# Designing a minibinder for a shikimate dehydrogenase domain

A phenylalanine, its aromatic ring just one helical turn from a serine and a leucine, is the landmark of the site considered here. The target is a shikimate dehydrogenase substrate binding N-terminal domain-containing protein from candidate phyla bacteria.

Target sequence: MTRSRSNPDKLLFGILGSVPEASDVLASWNAYFRTHSIDASIDRYPCTEATIPERLSEMFHFDRRGYIVGLPLQKAIIRYLDRLDSSATEEGSVDTVLNDHGCLLGYFCNAHAAARRRIWLNAD

Starting 65-residue minibinder: MDPIFEVFLEELLERATSLKDLERKKRIMERFLEGRFSRSKNYEEYKKRFEELYEEQKKRFEEEQ

All structures and binding changes here are computed, and none is measured. Each round makes substitutions in the best binder so far, called the template, and is compared with it. The starting design has no reliable pose on the target.

## Round 1: Ile4→Leu, Glu11→Gln, Ile28→Phe

Up, down or flat: where do these substitutions send binding? Down, by prediction. Helix 1 trades an isoleucine for its isomer and loses a negative charge, while helix 2 gains a ring. Neither design docks convincingly, so contacts cannot explain the decline. The template stays.

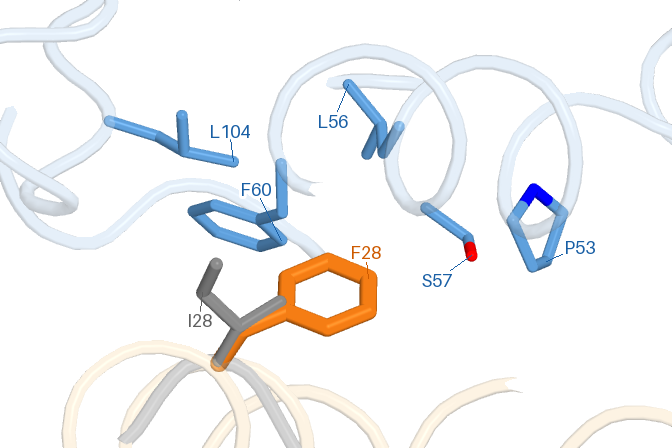
Ile28→Phe near target Pro53, Leu56, Ser57 and Phe60, with the old binder laid onto the new pose (old side chain gray, new orange, target blue). Here and below, any dashes link polar atoms that lie close in one sampled model; only those that persist from model to model count as bonds in the text.

## Round 2: Arg24→Ile

How does Arg24→Ile affect recognition of the target? Predicted recognition suffers. A charged side chain on helix 2 becomes hydrophobic, but there is still no trustworthy pose to interpret. The substitution is dropped.

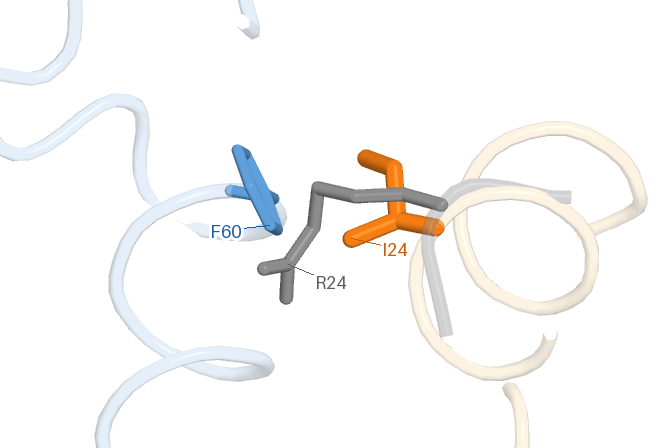
Arg24→Ile and target Phe60, with the old binder laid onto the new pose.

## Round 3: Pro3→Arg, Gly35→Ala, Phe37→Leu

What do these three do to affinity? They raise predicted affinity greatly, and a well-defined complex appears. On helix 1, the binder's Arg3 hydrogen-bonds to the backbone of target Arg79 and Leu81, which proline, lacking a donor, cannot do. On helix 2, Ala35 rests against target Phe60 and His61, while Leu37 has no consistent partner. The credit cannot be divided among the three, and all enter the template.

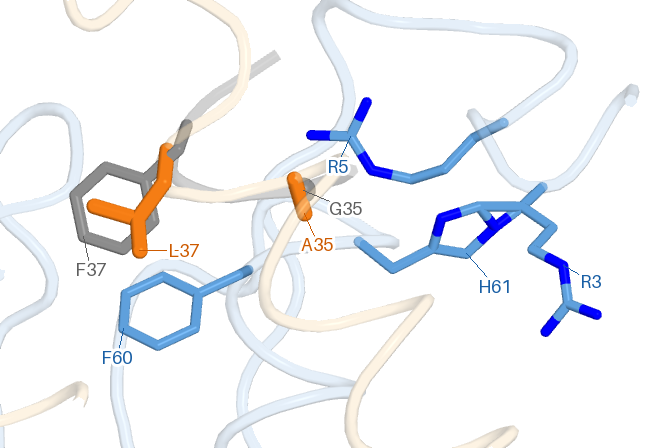
Gly35→Ala and Phe37→Leu with target Arg3, Arg5, Phe60 and His61.

## Round 4: Ile28→Leu

Is Ile28→Leu bad news for binding? Yes, predicted binding falls sharply. The binder's Ile28 lies against target Glu54, and its backbone hydrogen-bonds to target Ser57. With leucine, the pose becomes uncertain. The two side chains are isomers, so shape probably matters here: isoleucine branches at the β-carbon, leucine one carbon farther out. Ile28 stays.

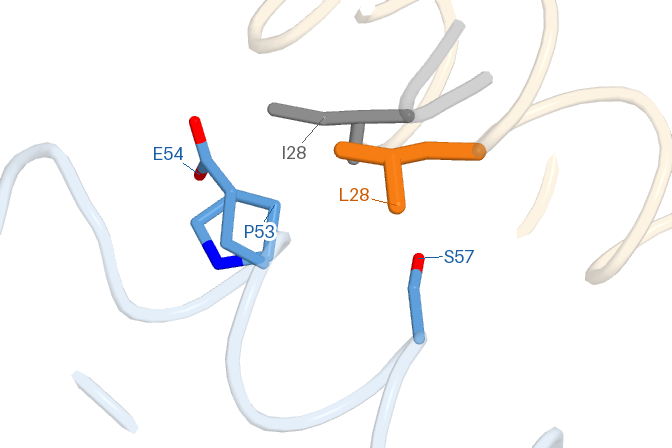
Ile28→Leu with target Pro53, Glu54 and Ser57.

## Round 5: Leu22→Val, Ile28→Phe, Arg36→His

Are these helix 2 substitutions worth making? Probably not: binding is predicted to drop steeply, and no reliable pose remains. The binder's Leu22 has no regular target contact, but the other two positions do. Phenylalanine may crowd the space Ile28 occupies beside target Glu54. Arg36 leans on target Phe60, forms a salt bridge with Asp82 and hydrogen-bonds to the Gly102 backbone, a combination that the shorter, mostly neutral histidine is unlikely to reproduce. The causes cannot be separated, and none of the three is kept.

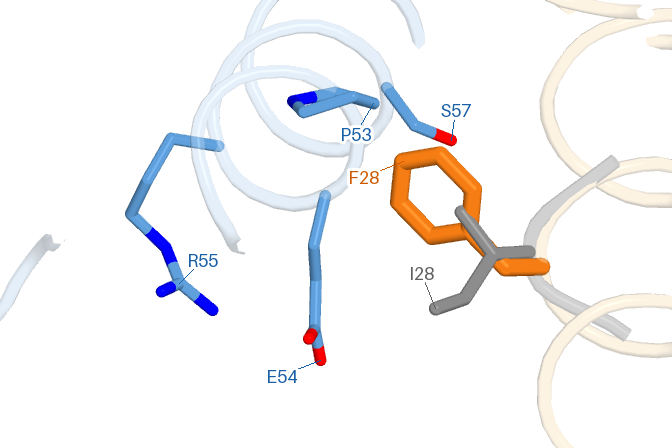
Ile28→Phe near target Pro53, Glu54, Arg55 and Ser57, with the variant laid onto the earlier pose.

## Round 6: Arg36→Pro

Does Arg36→Pro move binding up, down or nowhere? Far down, in the model, and the docking becomes unreliable. Proline offers neither arginine's charge for target Asp82 nor its donors for Gly102. It also disrupts helices, so the loss may reflect the fold as well as the contacts. Arg36 remains.

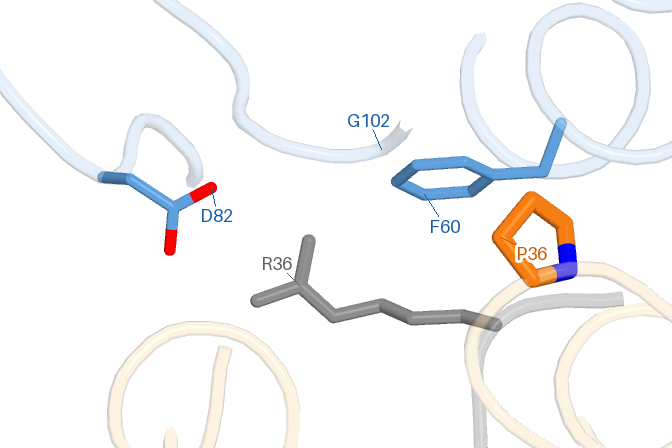
Arg36→Pro with target Phe60, Asp82 and Gly102.

## Round 7: Ile28→Val, Ala35→Gly

What effect does this pair have on recognition? Predicted recognition improves. The binder's Val28 keeps the β-branch and still meets target Glu54, though the backbone bond to Ser57 disappears. Gly35 only grazes target Phe60, giving up alanine's packing there and on His61. Elsewhere, binder Arg31 gains packing and a salt bridge with target Glu58, while binder Val7 loses touch with target Arg79.

Smaller side chains may let helix 2 settle differently, though neither substitution is tested alone. Both join the template, showing that the gain of round 3 can survive without Ala35.

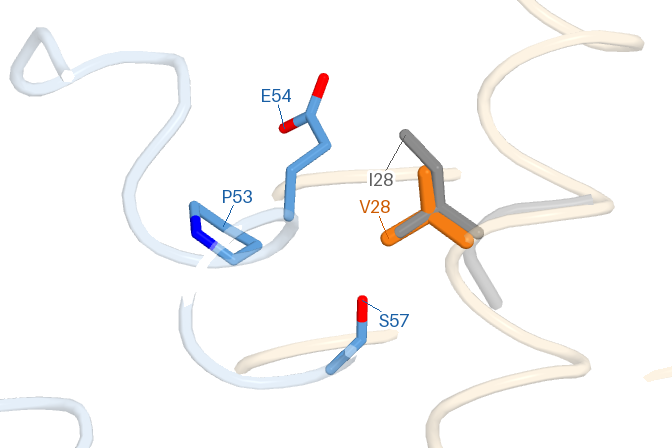
Ile28→Val with target Pro53, Glu54 and Ser57.

## Round 8: Arg24→Leu, Arg31→Gln

What happens to affinity with these two? The computed affinity is much reduced. The binder's Arg24 pairs with target Glu54, whereas leucine finds no lasting contact. Gln31 retains Arg31's packing on target Ser57 and His61 but loses Glu58, salt bridge included. Removing two positive charges opposite these glutamates is the likely cost, in unknown shares. Both arginines stay.

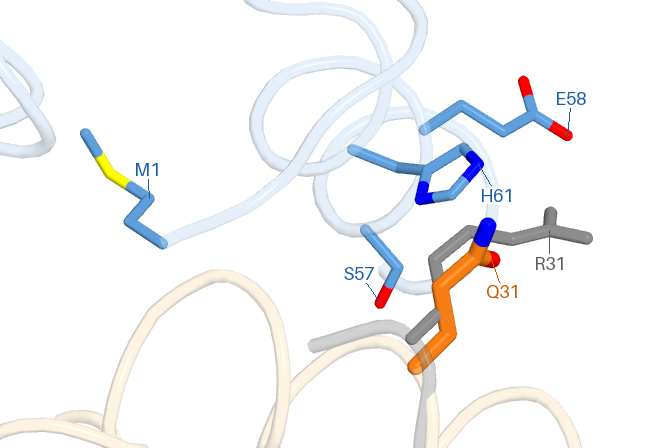
Arg31→Gln with target Met1, Ser57, Glu58 and His61.

## Round 9: Leu13→Ile

Is Leu13→Ile bad news for the binder? No, it is good news for predicted binding. Neither side chain at this helix 1 position holds a target contact, so the effect is presumably indirect. Binder Val7 regains target Arg79 and the Val28 backbone bonds to target Ser57, while binder Ile4 loses target Leu81. A small shift of the helices could account for this. Ile13 enters the template.

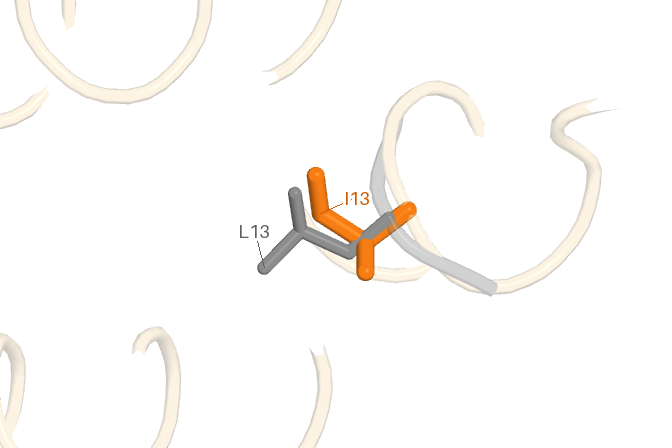
Leu13→Ile, with no target residue close enough to draw.

## Round 10: Phe8→Tyr, Leu33→Phe

Is this pair worth it? Probably not, as a large loss of binding is predicted. The binder's Phe8, on helix 1, nestles among target Pro53, Leu56 and Tyr80. Tyrosine adds a hydrogen bond to the Tyr80 backbone but loses Leu56. Position 33, on helix 2, has no persistent target contact either way. Binder Ile4 picks up target Asp82 and binder Arg39 bonds to the target's His101 backbone, while the Val28 bond to Ser57 goes.

A hydroxyl may fit this hydrophobic patch poorly, although Phe33 could also disturb the binder's own packing. The template is unchanged.

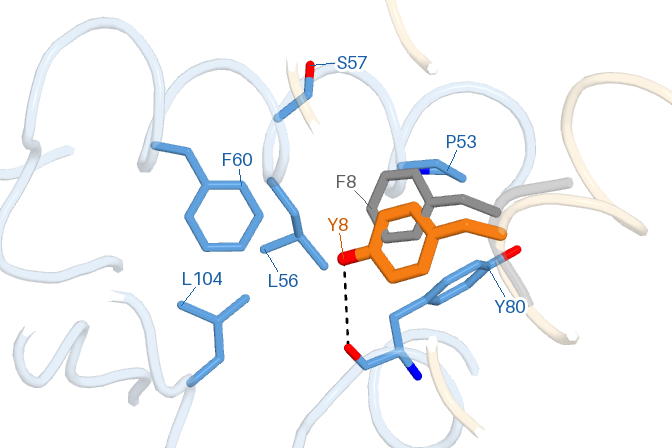
Phe8→Tyr with target Pro53, Leu56, Ser57, Phe60, Tyr80 and Leu104.

## Round 11: Phe8→Tyr, Glu11→Leu, Val28→Gln

Up, down or flat for this trio? Sharply down, by prediction, with no dependable pose. The binder's Glu11 touches target Arg79 and Tyr80 and forms a salt bridge with the arginine, which leucine cannot do. Tyrosine again puts a hydroxyl at position 8, and glutamine replaces compact Val28 with a longer, polar chain. Any could be responsible, and all are discarded.

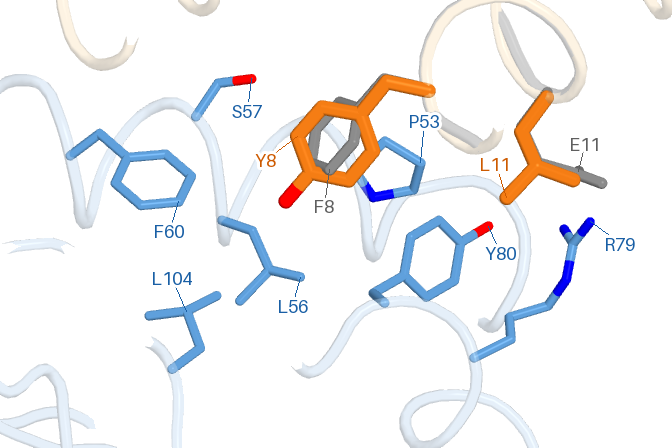
Phe8→Tyr and Glu11→Leu near target Pro53, Leu56, Arg79 and Tyr80, with the variant laid onto the earlier pose.

## Round 12: Leu37→Ile

How does Leu37→Ile affect recognition? It looks essentially the same in the model. Neither isomer engages the target consistently, which probably explains why branching matters less here than at position 28. The template keeps Leu37.

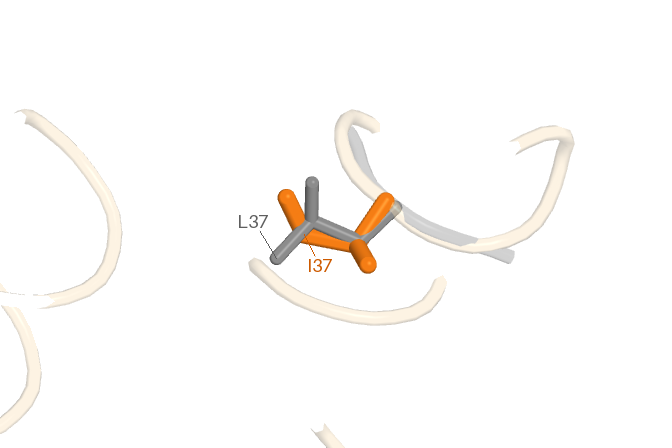
Leu37→Ile, with no target residue near enough to show.

## Round 13: Val7→Met, Phe8→Gln, Arg36→Ala

What do these substitutions do to affinity? They greatly reduce predicted affinity and leave the pose unresolved. Methionine is longer than the binder's Val7, which fits against target Arg79 and Tyr80. Glutamine removes the ring that contacts target Pro53, Leu56 and Tyr80, and alanine cannot reach Asp82 as Arg36 does. Both helices plausibly lose their hold, and the template stands.

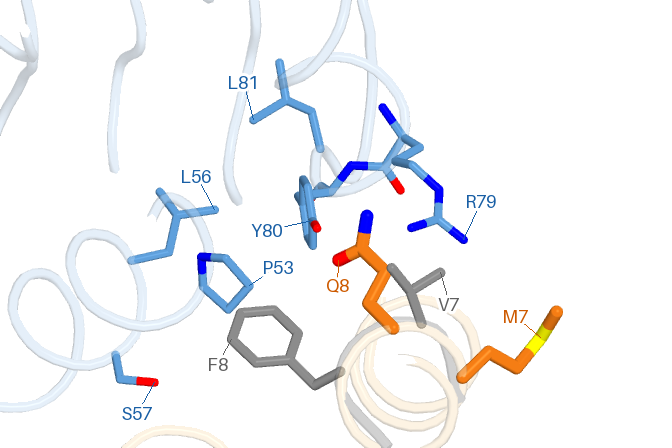
Phe8→Gln and Val7→Met near target Pro53, Leu56, Arg79 and Tyr80, with the variant laid onto the earlier pose.

## Round 14: Met1→Glu

Is Met1→Glu bad news for binding? Neither good nor bad, the prediction says. This residue lies in the binder's N-terminal loop, without a stable target partner before or after, so the added charge apparently matters little. Met1 is retained.

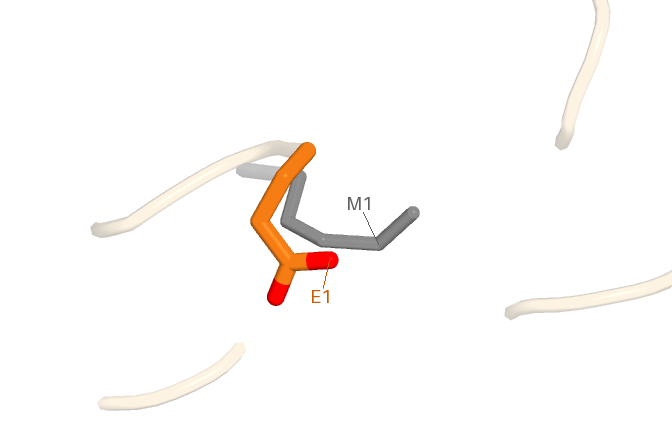
Met1→Glu, with no target residue within drawing range.

## Round 15: Glu34→Lys

Is Glu34→Lys worthwhile? Not for binding, where little change is expected. The binder's Glu34, on helix 2, has no settled target contact, and lysine merely brushes the target's Arg3. The position seems too peripheral for a charge reversal to count. Glu34 stays.

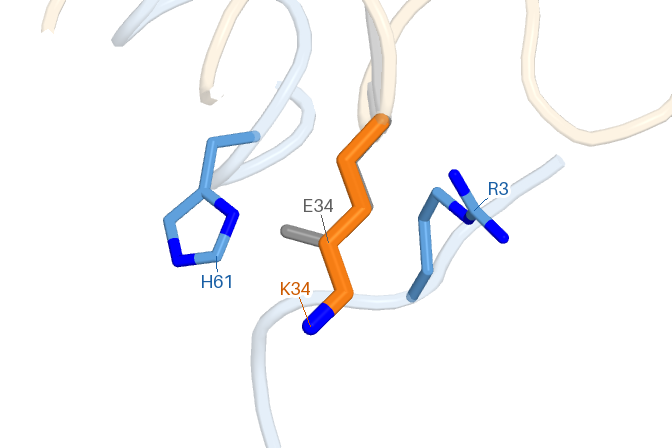
Glu34→Lys with target Arg3 and His61.

## Round 16: Ile4→Val, Glu11→Lys, Leu12→Tyr

Do these helix 1 substitutions take binding up, down or nowhere? Far down, as computed, leaving no credible pose. Valine shortens the binder side chain touching target Tyr80, and tyrosine enlarges the one touching target Pro53. Lysine replaces Glu11's attraction to target Arg79 with likely repulsion. That reversal is a natural suspect, but it is not isolated. None is adopted.

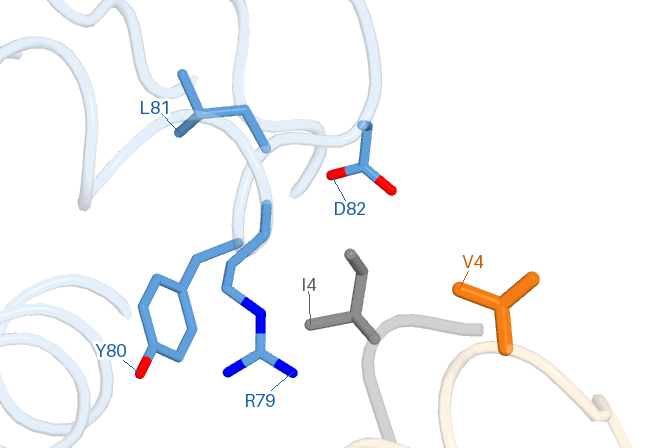
Ile4→Val near target Arg79, Tyr80, Leu81 and Asp82, with the variant laid onto the earlier pose.

## The resulting design

The best design is the template from round 9, carrying Pro3→Arg, Leu13→Ile, Ile28→Val and Phe37→Leu. It is predicted to bind far better than the start, with a confidently modelled interface.

Final sequence: MDRIFEVFLEELIERATSLKDLERKKRVMERFLEGRLSRSKNYEEYKKRFEELYEEQKKRFEEEQ

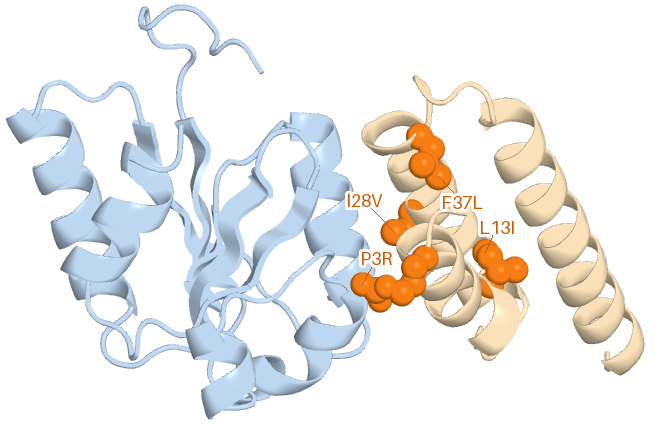
The whole final complex, with the target pale blue, the binder pale orange and side chains that differ from the start as orange spheres.

## What this target wants

On binder helix 1, the predictions favor a hydrophobic face over target Pro53, Leu56 and Tyr80, with Phe8 at its centre and Ile4, Val7 and Leu12 alongside. Target Arg79 takes acidic partners, Glu10 and Glu11, although binder Arg15 puts a like charge nearby. Binder Arg3 supplies hydrogen bonds to the target backbone at Arg79 and Leu81, and Ile13 seems to help indirectly.

On helix 2, they favor a compact β-branched residue at position 28, Phe32 against target Phe60, and long basic side chains. Arg24 pairs with target Glu54, and Arg36 reaches Phe60, Asp82 and Gly102. Arg31 lies on target Ser57 and His61, though its Glu58 salt bridge is absent from the final model.

The predictions argue against leucine at position 28 and proline at 36. With less certainty, because these substitutions come in groups, they also disfavor polar groups at 8, phenylalanine or glutamine at 28, losing the acid at 11, and removing the arginines that face the target's acidic residues.